User: The target is a zinc ribbon domain-containing protein from Bacillota: MSEHLVRLIPRLHTYRTNEASARAAVLALQKCVKAEEISFFQSGQVEFFDCGSALNHISCPRCGAAVPLDWWQQKMDEHYKSDHFFVLEEDMPCCSKTVSLNDLRYEAPCGFASLCFTVRDPEEAVGQEAVECLSERFGILFRTVEAVY
The starting design is a 93-residue minibinder: NVIERLNEIDFENVGEWKRFFERLYREYERKLERYGGESERKRELYEDILETIEKILELLEELENETGSKFLRHLIETRIEKRVEHLMRLIAQ

The two are predicted to dock like this:
Amino acid sequence: MSEHLVRLIPRLHTYRTNEASARAAVLALQKCVKAEEISFFQSGQVEFFDCGSALNHISCPRCGAAVPLDWWQQKMDEHYKSDHFFVLEEDMPCCSKTVSLNDLRYEAPCGFASLCFTVRDPEEAVGQEAVECLSERFGILFRTVEAVY
Amino acid sequence: NVIERLNEIDFENVGEWKRFFERLYREYERKLERYGGESERKRELYEDILETIEKILELLEELENETGSKFLRHLIETRIEKRVEHLMRLIAQ
Repeated sequence: MSEHLVRLIPRLHTYRTNEASARAAVLALQKCVKAEEISFFQSGQVEFFDCGSALNHISCPRCGAAVPLDWWQQKMDEHYKSDHFFVLEEDMPCCSKTVSLNDLRYEAPCGFASLCFTVRDPEEAVGQEAVECLSERFGILFRTVEAVY
Repeated sequence: NVIERLNEIDFENVGEWKRFFERLYREYERKLERYGGESERKRELYEDILETIEKILELLEELENETGSKFLRHLIETRIEKRVEHLMRLIAQ
């Protein structure tokens, strides 16, 4: 039996908060989402939250061209050399424009963040209400990344 | 205790962990054979445990075969850790 994780992460990958605020946000999420568990994770560094094995396509947000997965892997390695991520800007192979790795169009969605709220095995799809709950609480935009394990 | 051992998961000796999960797989295969007919709940639980161990073994193989990419090694390790967490929850039932 697989586990379904719906992760709610800030669009700003370096955004961090304090433990009390994160715990209060978990309590707020519990009021709008029914799931086996709701938790948070925060790192002093930027982490990558993948979609499990579902990632099969990446495209450039500037020109729409497909991004080769082996190019992406190489760039991820280059940016991960100190066992964490810092600067995410890269020059795109398709159009030469500078793009953050966090702004690539990942299918299925992936993301970079320092703060992550996880909804484990939700009873129903985690919708816009949960995203808005966190976005309003923190005053910044959140988005979802889903993974199946 | 199995849960205590699982909490010690690390990637310093992948081969040791592969052997551990292979032994654990065989143990639950025997439990499924012996006790799986007693209830649907027990049968489903043992089947879920076996499936989860299978996925962990596949990821450990991928980890052994990954050369030169720190990012990919980290990604695989994270996936293993998540599945081990799930396995611990199943075994604790």
How does it sit on the target?

Advisor: Every structure and outcome here is computed rather than measured. The binder docks mainly through helix 4. Its Phe71 nestles among target Phe48, Trp72, Met76, Asp77, Tyr80 and Phe85, while its Ser69 and nearby backbone hydrogen-bond to that aspartate. Further along, binder Arg79 forms a salt bridge with target Asp50, binder Lys82 and Arg83 meet target Tyr149, and binder His86 and Arg89 reach target Glu3. Helix 3 touches target Met1. Each variant is compared with the reference, meaning the best design so far.

User: Is the Phe71→Leu, Leu75→Ala variant a gain, a loss or neutral for binding?

Advisor: A large predicted loss. In the reference, Phe71 fills the target's aromatic pocket and Leu75 rests against target Asp50. The variant has no reliable docking position. Smaller side chains plausibly leave gaps, though their separate effects are unknown.

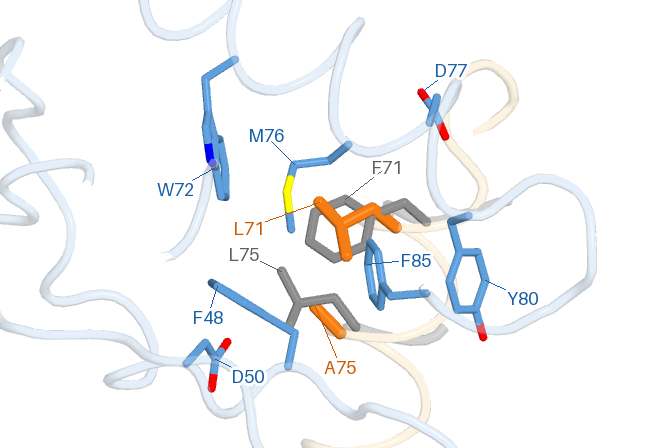
Phe71→Leu and Leu75→Ala are overlaid on the reference pose, with old side chains gray, new ones orange and target residues, including Phe48, Asp50 and Trp72, blue. In every panel, a dashed line is a polar contact in that particular model; only those that persist from model to model count as bonds in the text.

User: Would Glu51→Phe with Arg79→Leu change binding?

Advisor: Yes, it is predicted to be much weaker. Position 51, in helix 3, loses its hydrogen bond to the backbone of target Met1. Leu79 touches target Tyr149 but cannot replace arginine's bonds to target Asp50 and Gly52. Either loss could matter.

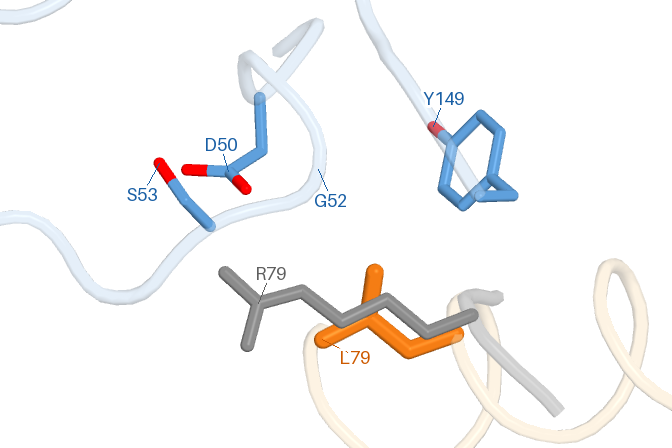
Arg79→Leu is shown with target Asp50, Gly52, Ser53 and Tyr149.

User: Should I prioritize Phe71→Met with Lys82→Tyr?

Advisor: No, predicted binding falls. Met71 still reaches target Met76, Asp77 and Tyr80, but loses Phe48, Trp72 and Phe85. Binder Tyr82 replaces a like-charge encounter with target Arg7 by a hydrogen bond. The emptier pocket may outweigh that bond.

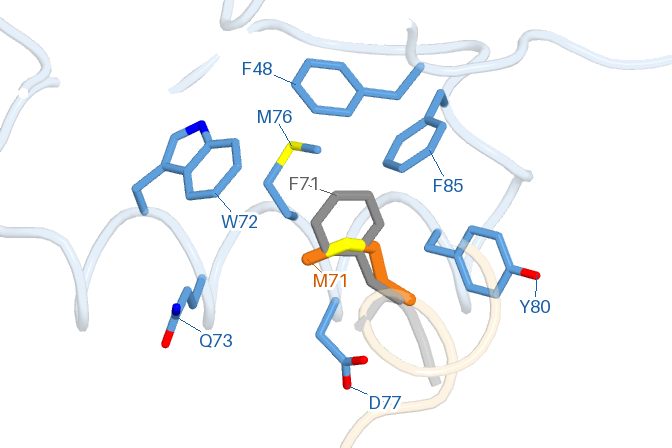
Phe71→Met is shown with target Phe48, Trp72, Met76, Tyr80 and Phe85.

User: Is the interaction likely to be reinforced by Phe71→Ala with Leu72→Thr?

Advisor: No, it is predicted to be badly undermined. Alanine removes the ring from the pocket, and threonine shortens a side chain that leans on target Gln73. No dependable complex emerges, perhaps because too little hydrophobic surface remains.

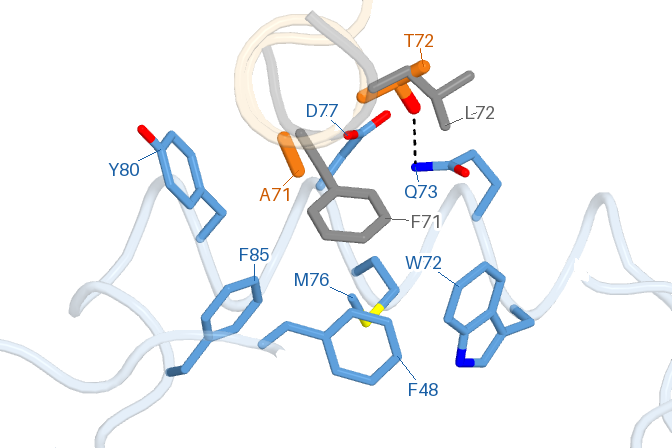
Phe71→Ala and Leu72→Thr are shown with target Phe48, Trp72, Gln73 and Tyr80.

User: Suppose someone swaps in Arg83→Tyr. Is that an upgrade?

Advisor: Yes, a predicted upgrade, and it becomes the reference. Tyr83 gives up arginine's hydrogen bond to the backbone of target Tyr149 but stays against that residue, which may favor an aromatic neighbor. Elsewhere, binder Leu75 reaches target Phe48 and binder His86 hydrogen-bonds to target Glu3, while binder Glu51 loses its bond to target Met1.

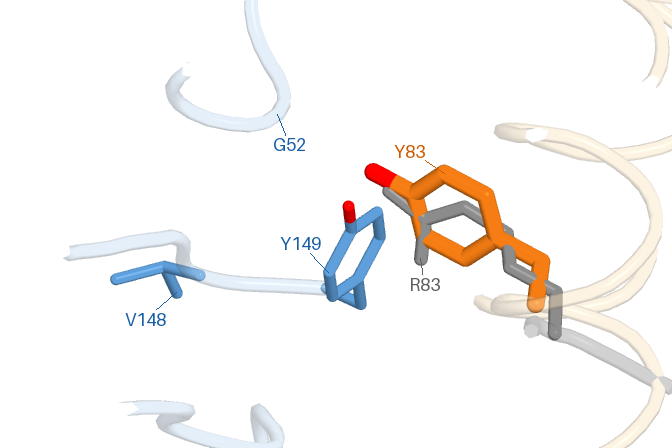
Arg83→Tyr is shown with target Gly52, Val148 and Tyr149.

User: Does the Leu75→His, Arg89→Asp variant bind more tightly or more loosely?

Advisor: Far more loosely, by prediction, with no trustworthy placement. In the reference, Leu75 touches target Phe48 and Asp50, and Arg89 pairs with target Glu3 and Glu37. Aspartate could repel those glutamates, and the more polar histidine may also fit poorly.

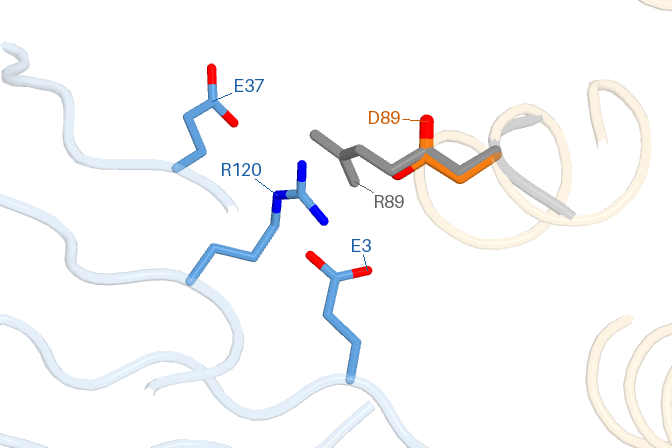
Arg89→Asp is overlaid on the reference pose with target Glu3, Glu37 and Arg120.

User: How would you label Lys70→Ala with His86→Arg: gain, loss or neutral?

Advisor: A predicted gain, and both join Tyr83 in the reference. Ala70 loses a salt bridge to target Asp83, but keeps its backbone bond to target Asp77 and touches target Lys81 as well as Tyr80. Arg86 trades a hydrogen bond to target Glu3 for one to the backbone of target Tyr149, and retains the bond to target Met1. Its longer reach may help by linking both ends of the target chain, but neither mutation can be credited alone.

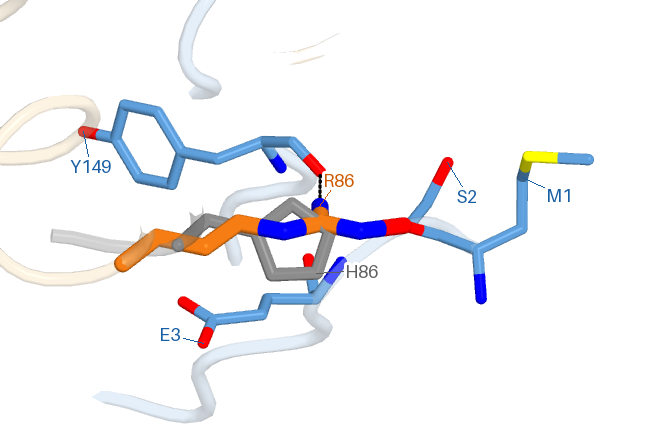
His86→Arg is shown with target Met1, Ser2, Glu3 and Tyr149.

User: Would Leu75→Ile with Arg89→Gln bind any differently?

Advisor: Yes, much more weakly in the prediction. Position 75 only grazes target Phe48 and Asp50 with either side chain. Neutral Gln89 loses the salt bridge to target Glu3, a plausible cost, though isoleucine's branching may also suit the helix less well.

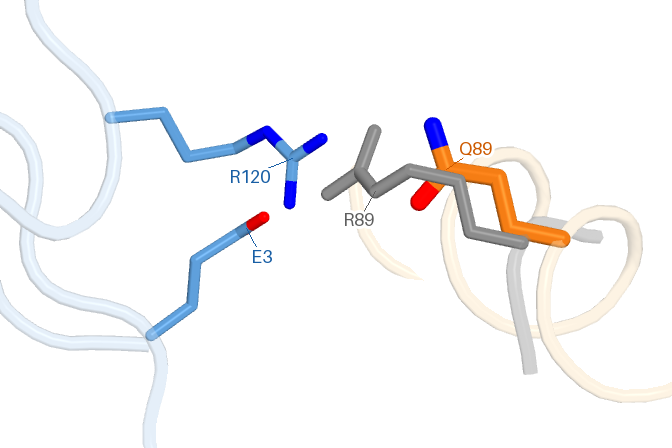
Arg89→Gln is shown with target Glu3 and Arg120.

User: Does Lys18→Arg deserve priority?

Advisor: Not particularly, since predicted binding is about the same. This helix 2 position stays positive and makes no lasting target contact either way. The reference keeps lysine.

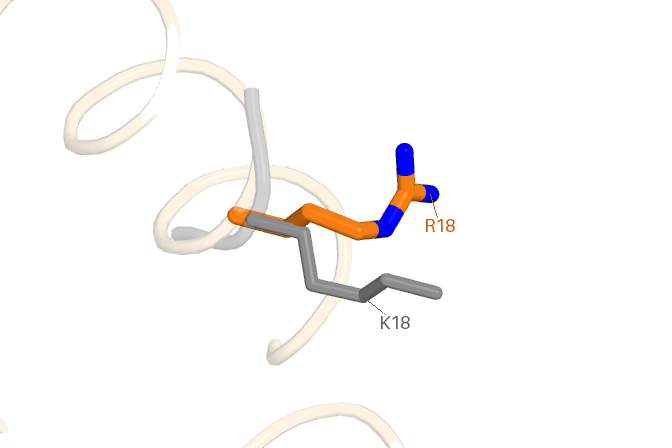
Lys18→Arg is shown with no target residue close enough to draw.

User: Are Arg19→Glu and Leu57→Ile likely to reinforce the interaction?

Advisor: No, it is expected to stay much as it is. These positions, in helices 2 and 3, do not engage the target before or after, which may explain why even a charge reversal is tolerated. Neither mutation is kept.

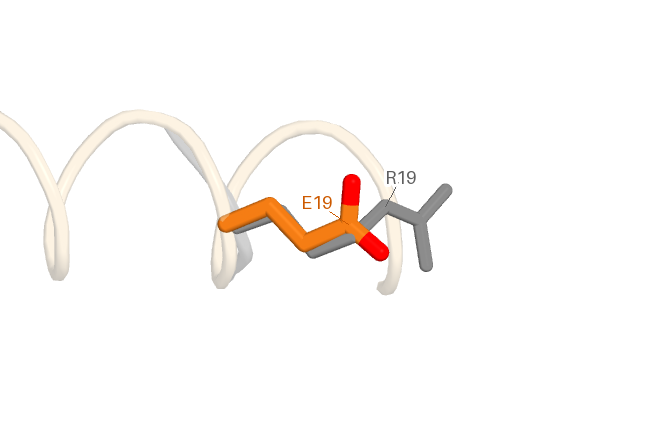
Arg19→Glu is shown with no target residue within drawing range.

User: Would swapping in Phe71→His and Arg79→Met be an upgrade?

Advisor: No, a steep predicted downgrade, with no convincing binding position. Histidine offers a more polar ring to a largely hydrophobic pocket, and methionine cannot reproduce arginine's salt bridge to target Asp50. Both may contribute.

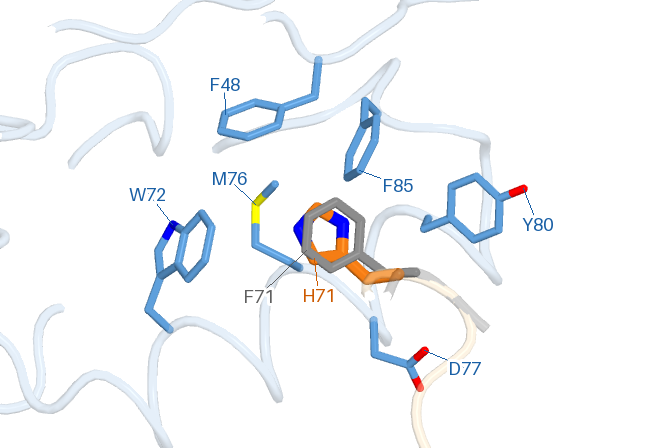
Phe71→His is overlaid on the reference pose with target Phe48, Trp72, Met76 and Tyr80.

User: Is binding tighter or looser with Ala70→Ser and Phe71→Trp?

Advisor: The modelled binding is far looser. Both positions keep their target partners, so their contacts do not explain the drop. Binder Arg79 does lose hold of target Ser53, and the bulkier ring might nudge the helix, but that is conjecture.

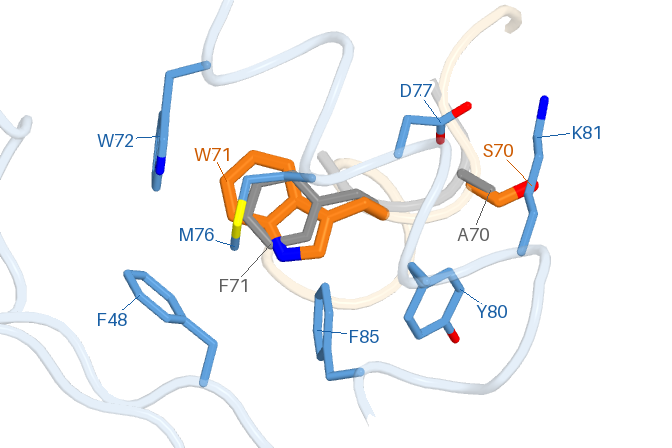
Phe71→Trp and Ala70→Ser are shown with target Trp72, Asp77, Tyr80 and Lys81.

User: Is Asp48→Trp with Phe71→Ser a gain, a loss or neutral?

Advisor: A heavy predicted loss, leaving the docking uncertain. Binder Asp48, in helix 3, only brushes target Met1 in the reference, whereas binder Phe71 fills the pocket. Small, polar serine is the likelier cause, though tryptophan could add to it.

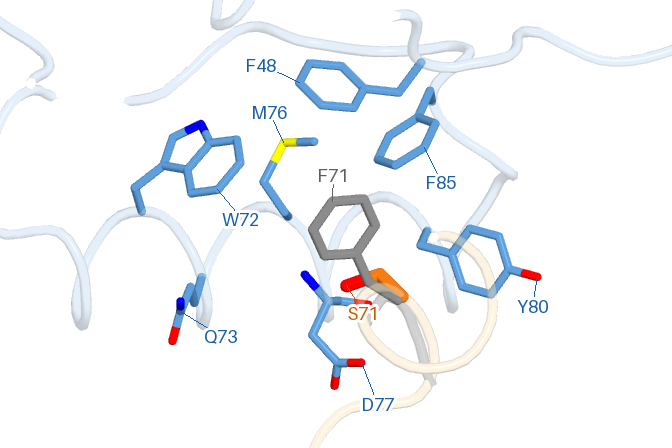
Phe71→Ser is overlaid on the reference pose with target Phe48, Trp72, Met76 and Phe85.

User: Would Asn1→Ser with Thr52→Pro make any difference?

Advisor: Yes, predicted binding is stronger, and both enter the reference. Neither position, in the opening loop or helix 3, holds a target contact before or after, and binder His74 loses a hydrogen bond to target Glu47. Proline can bend a helix, but the contacts leave this gain unexplained.

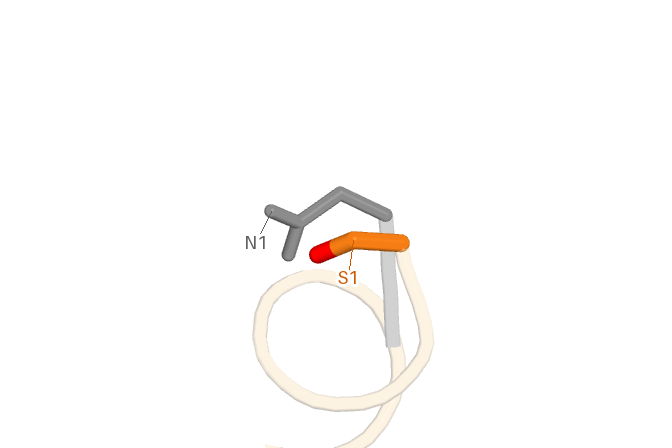
Asn1→Ser is shown with no target residue near enough to draw.

User: Should I put Arg86→Leu with Arg89→Ala high among the binders to make?

Advisor: No, expected binding falls sharply. Leu86 loses the hydrogen bonds to the backbones of target Met1 and Tyr149, and Ala89 loses the salt bridge to target Glu3. Together they suggest that this end of helix 4 benefits from long, polar side chains.

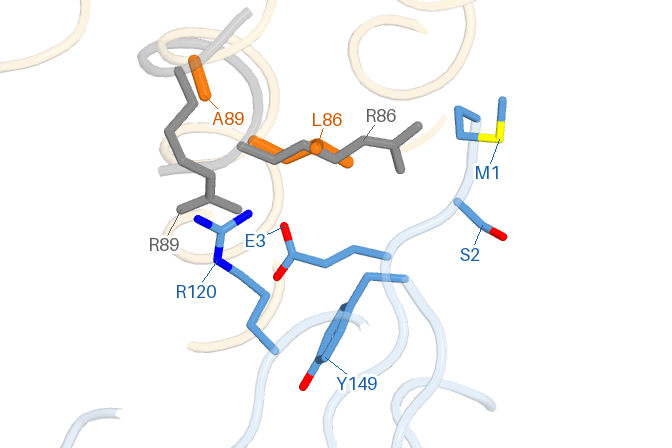
Arg86→Leu and Arg89→Ala are shown with target Met1, Ser2, Glu3, Arg120 and Tyr149.

User: Is Glu51→Tyr likely to strengthen the interaction?

Advisor: No, it is predicted to weaken it greatly. Glu51 hydrogen-bonds to the backbone of target Met1. With tyrosine the binder docks differently, and the new ring meets target Arg62, Val99, Ser100 and Asp103. Those contacts apparently do not compensate for leaving the original arrangement.

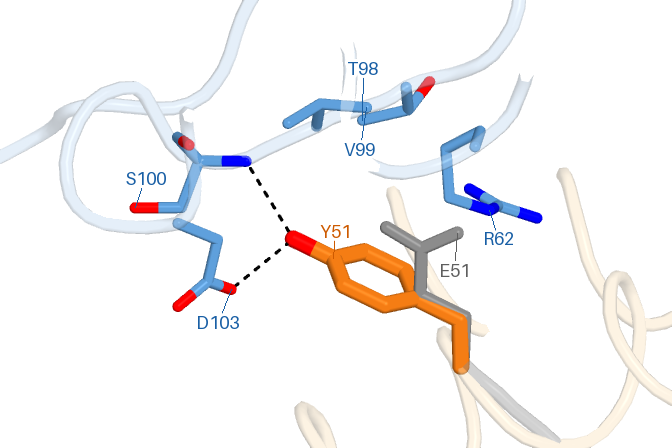
Glu51→Tyr is shown with target Arg62, Val99, Ser100 and Asp103, the old binder overlaid on the new pose.

User: Suppose Arg89→Asn goes in alone. Is that an upgrade?

Advisor: No, a predicted downgrade. The shorter, neutral asparagine scarcely reaches target Glu3 or Arg120. Arginine's salt bridge to that glutamate seems worth having despite the positive target residue nearby.

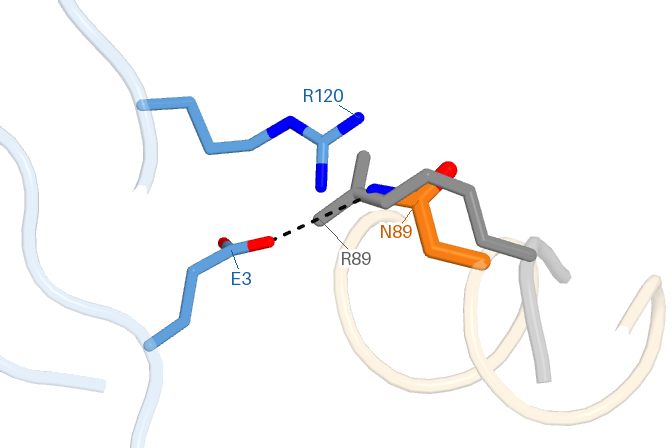
Arg89→Asn is shown with target Glu3 and Arg120.

User: Does Lys82→Glu tighten or loosen binding?

Advisor: It loosens predicted binding greatly. Lys82 lies against target Leu5 and Tyr149, near the like charge of target Arg7. Glutamate forms a salt bridge with that arginine, but the binder shifts: its Arg79 loses the bridge to target Asp50, its Phe71 leaves target Tyr80, and its Glu51 loses the bond to target Met1. The new pairing appears to cost more than it brings.

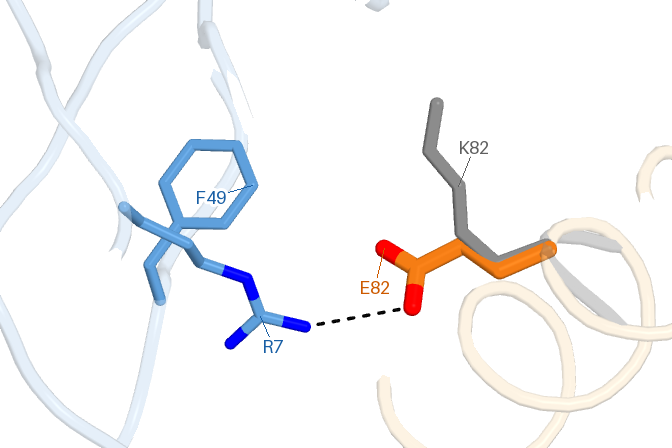
Lys82→Glu is shown with target Arg7 and Phe49, the old binder overlaid on the new pose.

User: Which design is best overall?

Advisor: The one carrying Asn1→Ser, Thr52→Pro, Lys70→Ala, Arg83→Tyr and His86→Arg. It is predicted to bind far better than the start, with a confidently modelled interface.

Its sequence is: SVIERLNEIDFENVGEWKRFFERLYREYERKLERYGGESERKRELYEDILEPIEKILELLEELENETGSAFLRHLIETRIEKYVERLMRLIAQ

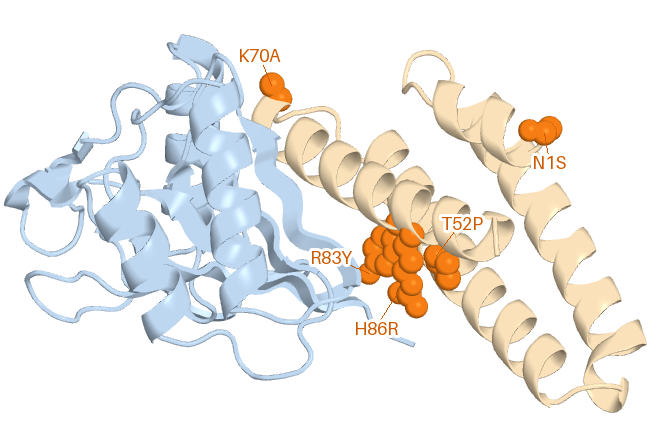
The final complex shows the target in pale blue and the binder in pale orange, with side chains that differ from the start as orange spheres.

User: What does this target want from a binder?

Advisor: The predictions favor a helix with a hydrophobic anchor at one end and long polar side chains at the other. Binder Phe71 supplies the anchor, beside hydrogen bonds from binder Ser69 and the adjoining backbone to target Asp77, and from binder His74 to target Tyr80. In the middle, they favor arginine at 79 facing target Asp50, lysine at 82 along target Leu5 and Tyr149, and tyrosine at 83 against that same tyrosine. Beyond these, binder Arg86 bonds to the target's backbone and binder Arg89 pairs with target Glu3, while glutamate at 51 holds target Met1 from helix 3.

Single mutations support the choices at binder positions 51, 82, 83 and 89. The cases for Phe71, Arg79, Arg86 and the small Ala70 rest on paired mutations, as does the unexplained benefit of Ser1 with Pro52.

The predictions argue against replacing binder Phe71, since every variant doing so fares worse, whether the substitute is smaller, larger or more polar. They also disfavor an aromatic residue at 51, removing the positive charge at 89, and reversing the charge at 82 simply because a like charge sits nearby.